A helical minibinder against a bacterial hemerythrin domain

The starting design was an 82-residue minibinder that laid two helices against a mostly helical face of its target, a bacterial hemerythrin HHE cation-binding region. All structures here were computed, and every effect on binding came from calculation rather than experiment.

Target: MKRCPALRNLSNEHHQGLVLAKRAKRAAGTEDAQRVWQEIRDRFAAELEPHFRAEENGLLPALERIGKAGLVQQTLDEHTELRRLVGENSAPAMTGFAELLERHIRFEERELFETAQQELSPAELDKLAH

Starting binder: NQEAEDERIMERFSALFARLFRMLDALEDMLERVQRSSSPDRPRRERRLERRLARVRRMHERAFAAHSIMRRLRRLRRAAQQ

A model of the two together, with the target as the first chain:
Amino acid sequence: MKRCPALRNLSNEHHQGLVLAKRAKRAAGTEDAQRVWQEIRDRFAAELEPHFRAEENGLLPALERIGKAGLVQQTLDEHTELRRLVGENSAPAMTGFAELLERHIRFEERELFETAQQELSPAELDKLAH
Amino acid sequence: NQEAEDERIMERFSALFARLFRMLDALEDMLERVQRSSSPDRPRRERRLERRLARVRRMHERAFAAHSIMRRLRRLRRAAQQ
Repeated sequence: MKRCPALRNLSNEHHQGLVLAKRAKRAAGTEDAQRVWQEIRDRFAAELEPHFRAEENGLLPALERIGKAGLVQQTLDEHTELRRLVGENSAPAMTGFAELLERHIRFEERELFETAQQELSPAELDKLAH
Repeated sequence: NQEAEDERIMERFSALFARLFRMLDALEDMLERVQRSSSPDRPRRERRLERRLARVRRMHERAFAAHSIMRRLRRLRRAAQQ
């Protein structure tokens, strides 16, 4: 499905998130794990945290207003868990982060963004294009 | 117009990111298979794949930085028009 202009910037940022998830999964349990995890935690703070806040401040309230509370709650729950995992310096946290981040991005692309694109009005979508 | 052109540029970024991600995915899979190999040329093949992977990662980093700059410029232009 082609992503509409209002969500395209967020969707482009998901590719960076998928790269981070893949690096975390590959490095976990190896000699490079600690170094790679620190790089990923820095990238999360610089890139994914602002991405999550953009969703939380614009997209999720818009979806809440049209009755998509279930999708909103799943997004918030997964954002909370990802923030918790990235704050831990452990191999289980690194592995859990990698798996959850990939699943979270897939969920957002396939369910959250699809629903928003199909069900938010053009006026509501235009407000998100920041 | 400018808004339509900006959207075309963002579509090009989407296509580029998808291609770069597929390249990274393929290179990482190839590297994993080589690392499990007992072939005598494993160290040489591993080093070659690692260099290619690093190069594609740098391309992705540059593309993402350019995307972030373009997104910021679009926000500034929209604010100036209001």

On the binder's first helix, Glu7 and Glu11 formed salt bridges with the target's Arg8, and Asp25 and Glu28 with its Lys22. Between them, Phe17 and Phe21 rested on the target's stretch from Asn12 to Lys22. The second helix, from Arg57 to Arg71, ran back from the target's Arg23 to its Asn9. Each mutant was built on the best design so far, the incumbent, and compared with it.

The sequence containing tryptophan in place of the binder's Phe13 was predicted to bind more loosely. Phe13, on the first helix, had only grazed the target's Asn12. The mutant could not be placed reliably, so the cause was unclear.

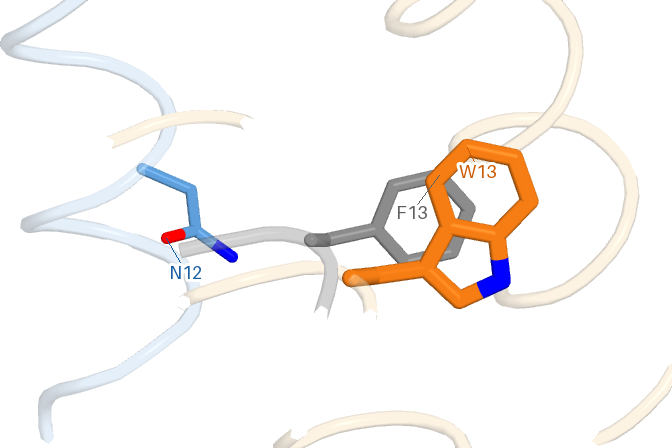
Tryptophan in place of Phe13 near the target's Asn12, with the old side chain gray, the new one orange and target residues blue. The close-ups each come from a single predicted structure, whose polar contacts are dashed; the discussion ignores those that don't recur across predictions.

Arginine in place of Glu7, glutamate in place of Asp25 and leucine in place of Phe64 together greatly weakened predicted binding. The original residues had paired with the target's Arg8, paired with Lys22, and lain against Glu13, Gln16 and Glu47, respectively. No dependable pose emerged. Charge reversal beside Arg8 and loss of a ring were both plausible costs, but could not be separated.

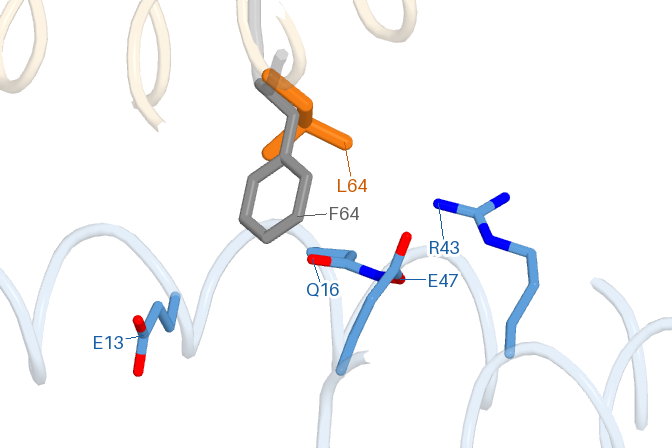
Leucine in place of Phe64, with the target's Glu13, Gln16, Arg43 and Glu47.

When methionine was introduced in place of Glu7, the modelled complex was weaker. Glu7 had touched the target's Pro5 while pairing with Arg8. The new pose was uncertain, but an uncharged methionine cannot form a salt bridge, which suggested that the acid mattered.

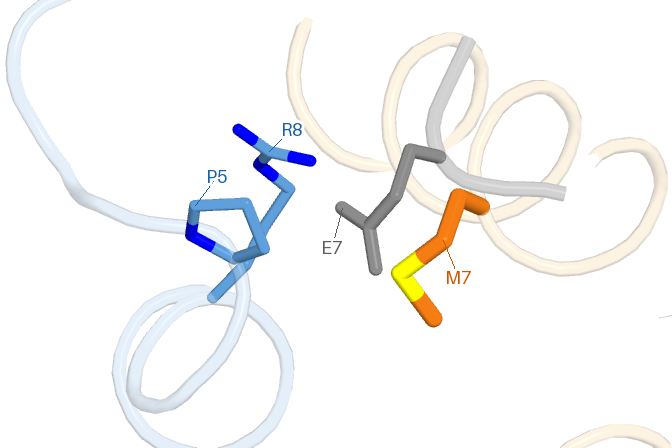
Methionine in place of Glu7, with the target's Pro5 and Arg8.

The sequence containing glutamate in place of Asp25, aspartate in place of Glu61 and serine in place of His67 was predicted to bind more loosely. The acids had paired with the target's Lys22 and Arg43, and His67 had touched Asn9 and Asn12. Charges were preserved while reach and bulk changed, but without a trustworthy pose no single substitution could be blamed.

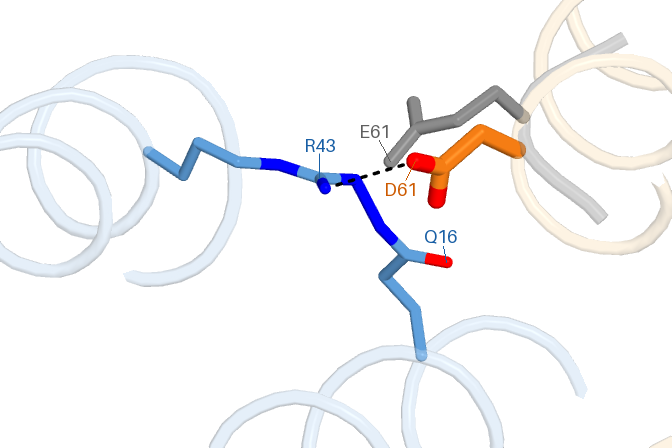
Aspartate in place of Glu61, with the target's Gln16 and Arg43.

Leucine in place of His67 sharply weakened computed binding. On the second helix, the histidine had lain against the target's Asn9 and Asn12 and hydrogen-bonded to the latter. Leucine offers neither a flat ring nor a polar group, though the unresolved pose could not show which loss counted.

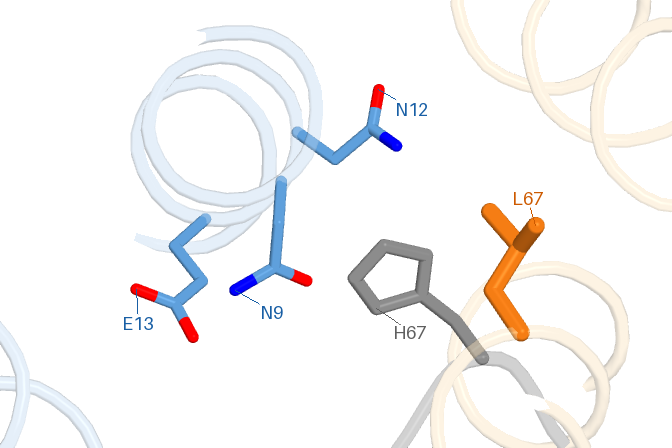
Leucine in place of His67, with the target's Asn9, Asn12 and Glu13.

When tyrosine was introduced in place of Arg74, the predicted complex was weaker. This second-helix arginine had made no lasting contact with the target, and the mutant's placement was doubtful, so the contacts offered no explanation.

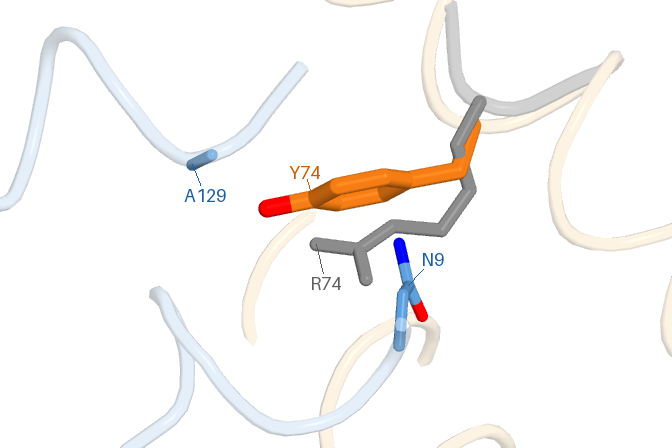
Tyrosine in place of Arg74, laid onto the earlier design's pose, with the target's Asn9 and Ala129.

The sequence containing lysine in place of Arg75 was predicted to bind about as tightly as before. Lysine kept the charge but gave up arginine's contact with the target's His130, a loop residue that apparently contributed little. The starting design remained the incumbent.

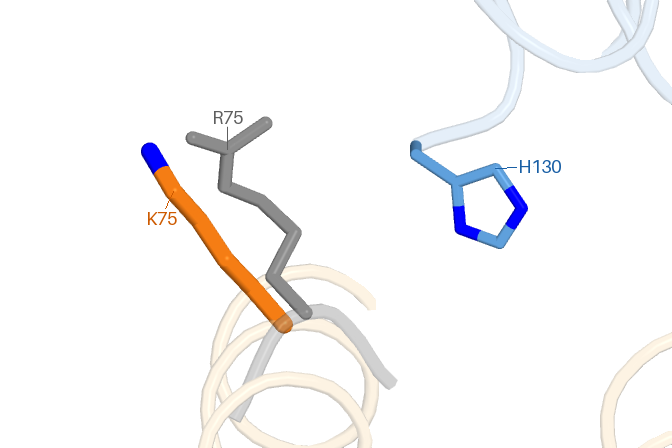
Lysine in place of Arg75, with the target's His130.

Phenylalanine in place of His67 strengthened predicted binding. The new ring still lay on the target's Asn9 and Asn12 and also reached Glu13, which the binder's Phe64 stopped touching. The hydrogen bond to Asn12 was evidently dispensable. Given the leucine result, a flat aromatic face against these polar side chains probably mattered more than hydrophobicity alone. This mutant became the incumbent.

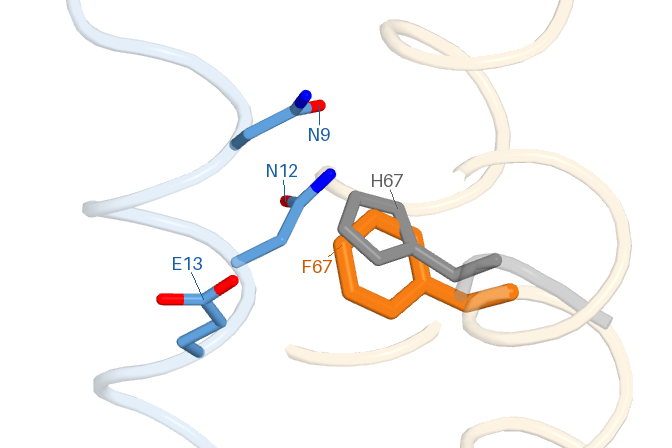
Phenylalanine in place of His67, with the target's Asn9, Asn12 and Glu13.

When valine in place of Asp25, glutamine in place of Leu31 and asparagine in place of Ser68 were introduced, the modelled complex was much weaker. Asp25 had paired with the target's Lys22, Leu31 had rested on Arg26, and Ser68 had lacked a regular partner. The pose was unreliable, and the lost salt bridge was only one possible cause.

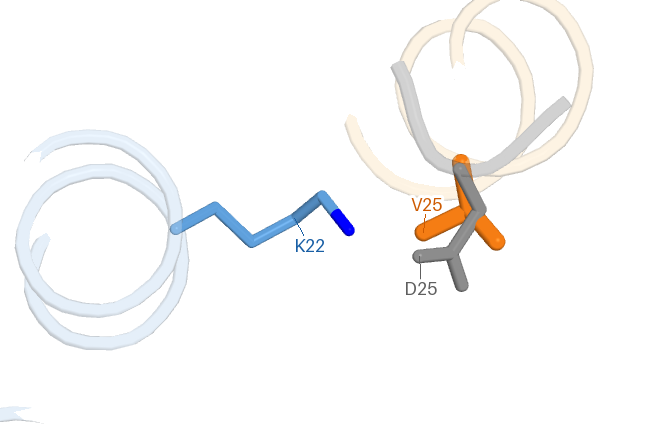
Valine in place of Asp25, with the target's Lys22.

The sequence containing tryptophan in place of Phe64 was predicted to bind more loosely. Tryptophan kept the contacts with the target's Gln16 and Glu47, reached Glu13 and hydrogen-bonded to Glu47. However, the binder's Phe67, one turn away, left the target's Asn9. The larger ring may have disturbed its neighbour at a cost the new bond could not repay.

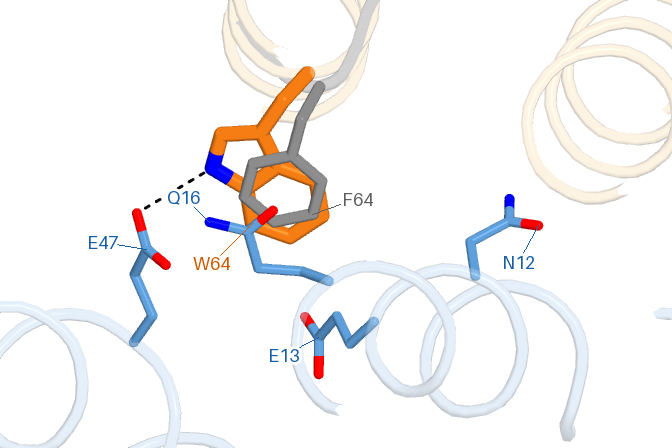
Tryptophan in place of Phe64, with the target's Asn12, Glu13, Gln16 and Glu47.

Histidine in place of Phe17 weakened computed binding. It retained the packing on the target's Asn12 and His15 and added a hydrogen bond to Gln16. Other contacts were reshuffled: some formed, while the binder's Met10, Phe21 and His60 lost the target's Arg8, Lys22 and Val19, respectively. Burying a more polar ring may have cost more than its hydrogen bond returned.

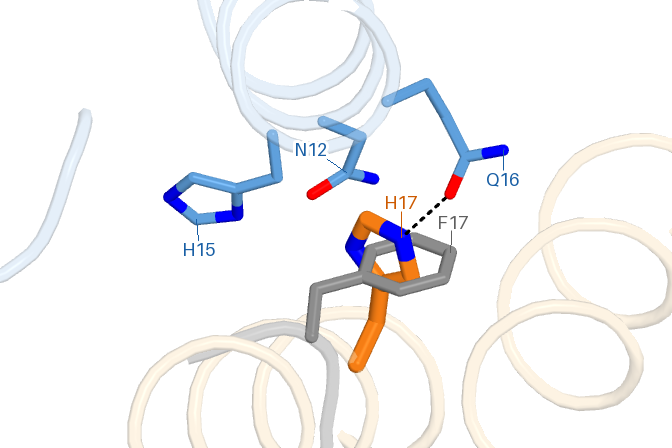
Histidine in place of Phe17, with the target's Asn12, His15 and Gln16.

When valine was introduced in place of Leu53, the predicted complex was far weaker. Leu53 had merely brushed the target's Arg26, too little to explain the drop, and the mutant had no settled pose. Valine suits helices less well than leucine, so the binder's second helix itself may have suffered.

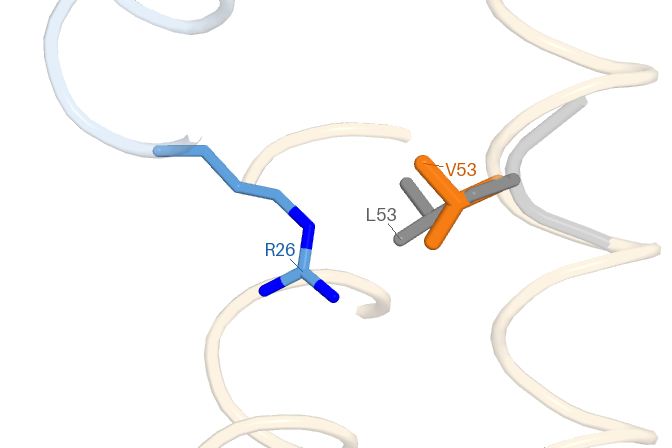
Valine in place of Leu53, laid onto the earlier design's pose, with the target's Arg26.

The sequence containing phenylalanine in place of Arg57 was predicted to bind much more tightly. Arg57 had held its positive charge close to the target's Arg23. Phenylalanine instead spread across Val19, Lys22, Arg23 and Arg26. The binder's Phe21 gained the target's Val19, although Leu31 lost its Arg26 contact. The ring probably both relieved repulsion and covered nonpolar surface, since lysine and arginine have long hydrocarbon stems. This mutant, carrying Phe57 and Phe67, became the incumbent.

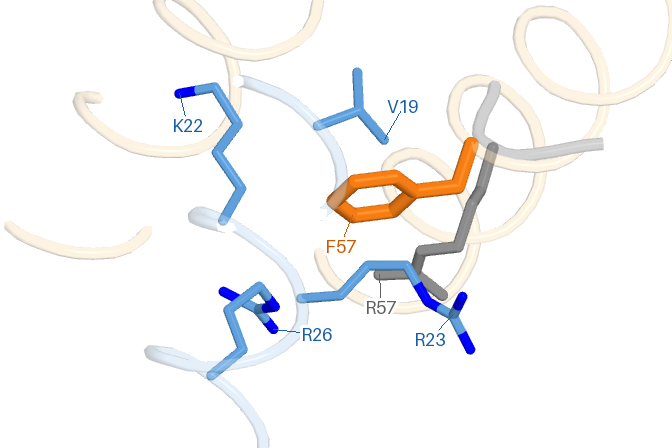
Phenylalanine in place of Arg57, with the target's Val19, Lys22, Arg23 and Arg26.

Leucine in place of Glu28 greatly weakened predicted binding. The salt bridge to the target's Lys22 vanished and the binder shifted, bringing Leu28 against the target's Glu102 and Arg106. The binder's Phe21 traded Val19 for Ile105 and Arg106, and its Ser14 lost the hydrogen bond to Asn12. In this sequence, the acid seemed to help hold the first helix in position.

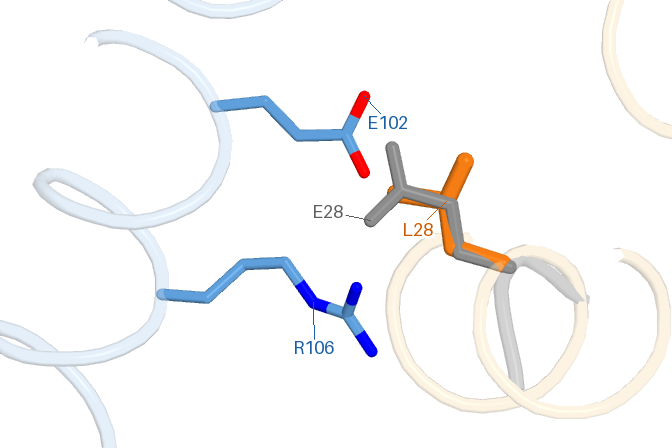
Leucine in place of Glu28, with the old binder laid onto the new pose and the target's Glu102 and Arg106 drawn.

When valine was introduced in place of Phe21, the modelled complex was about as tight as before, and the incumbent stayed. The ring had covered the target's Leu18, Val19 and Lys22, whereas valine touched His15 and Leu18. Gains and losses elsewhere may have balanced, and a large side chain appeared unnecessary here.

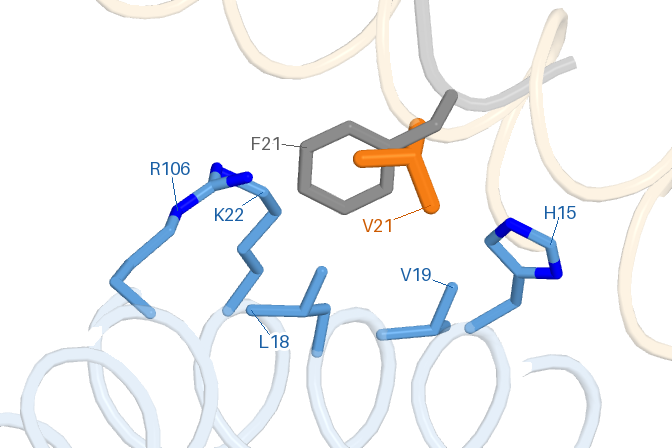
Valine in place of Phe21, with the target's His15, Leu18, Val19, Lys22 and Arg106.

The sequence containing tryptophan in place of Phe21, phenylalanine in place of Leu24 and tryptophan in place of Arg71 was predicted to bind far more loosely. Trp21 exchanged the target's Val19 for His15, Phe24 added Val19 to its Lys22 contact, and Trp71 rested on Asn9 where arginine had paired with Glu13. The binder's Glu11 also lost its salt bridge to the target's Lys2, and Phe67 left Glu13. Added bulk and lost charge pairs were both possible causes.

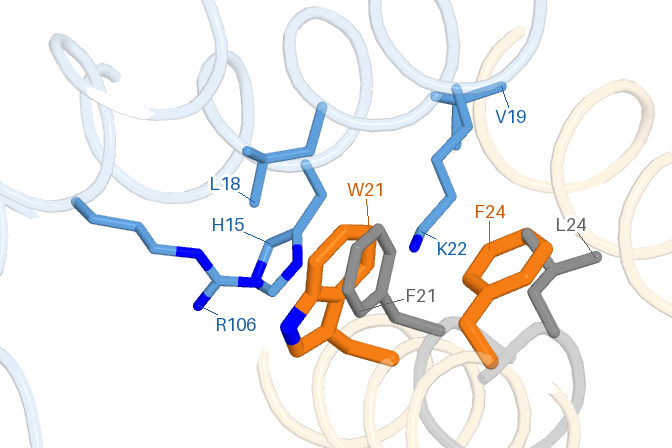
Tryptophan in place of Phe21 and phenylalanine in place of Leu24, with the target's His15, Leu18, Val19, Lys22 and Arg106.

Valine in place of Phe57 sharply weakened computed binding. It scarcely reached the target's Val19 and Arg26 and missed Lys22 and Arg23, while the binder's Phe21 also lost Val19. Valine is as uncharged as phenylalanine, so the earlier gain probably depended on the ring's coverage and not just on removing repulsion.

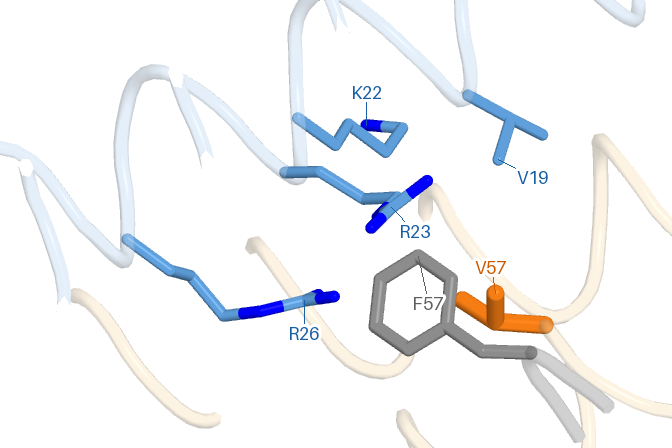
Valine in place of Phe57, with the target's Val19, Lys22, Arg23 and Arg26.

When asparagine in place of Phe21, leucine in place of Glu28 and phenylalanine in place of His60 were introduced, the predicted complex was tighter, and this mutant became the incumbent. Asn21 replaced nonpolar packing with hydrogen bonds to the target's His15, including its backbone, and Lys22. Phe60 gave up a hydrogen bond to Gln16 but covered His15, Gln16 and Val19, while Phe57 lost Lys22 and Arg26. Leu28 lacked the salt bridge yet stayed against Lys22. Its companions may have steadied the pose that slipped with leucine alone, but none could be credited individually.

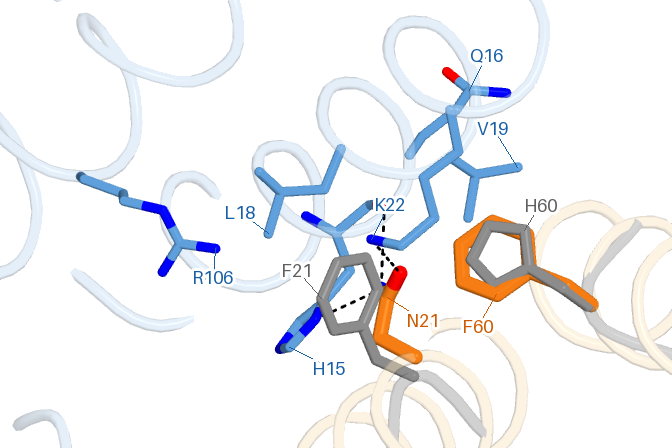
Asparagine in place of Phe21 and phenylalanine in place of His60, with the target's His15, Gln16, Leu18, Val19, Lys22 and Arg106.

That mutant was the best overall, carrying Asn21, Leu28, Phe57, Phe60 and Phe67. Its interface was modelled with confidence, and it was predicted to bind far more tightly than the starting design.

Final binder: NQEAEDERIMERFSALFARLNRMLDALLDMLERVQRSSSPDRPRRERRLERRLARVFRMFERAFAAFSIMRRLRRLRRAAQQ

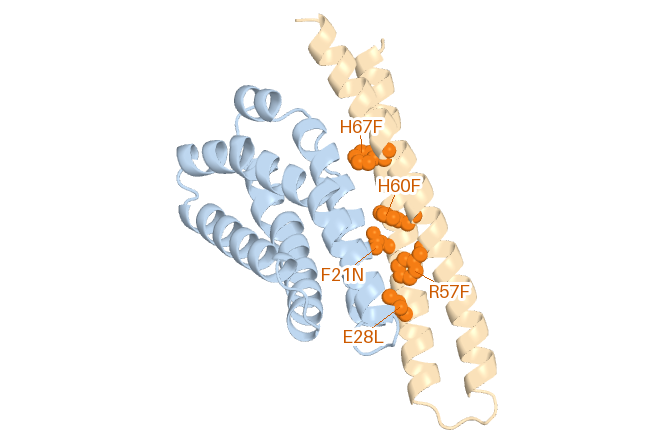
The whole final complex, with the target pale blue, the binder pale orange and side chains that differ from the start as orange spheres.

Overall, the predictions favored a row of phenylalanines at binder positions 57, 60, 64 and 67, covering the target from Arg23 back to Asn9, with Phe17 alongside on the first helix. The evidence was clearest at 57 and 67, while Phe60 was tested only in combination. Around these rings, the favored design kept Leu53 and charged partners: Glu7 for the target's Arg8, Asp25 for its Lys22 and Arg71 for its Glu13, though only Glu7 among those three was changed alone. Position 21 accepted a smaller residue, and leucine at 28 was favored only alongside Asn21 and Phe60.

The predictions disfavored a positive charge at binder position 57 facing the target's Arg23, valine at 53 or 57, leucine at 67, and tryptophan at 13 or 64. They also argued against trading a well-seated phenylalanine at 17 or 64 for a ring that merely added a hydrogen bond.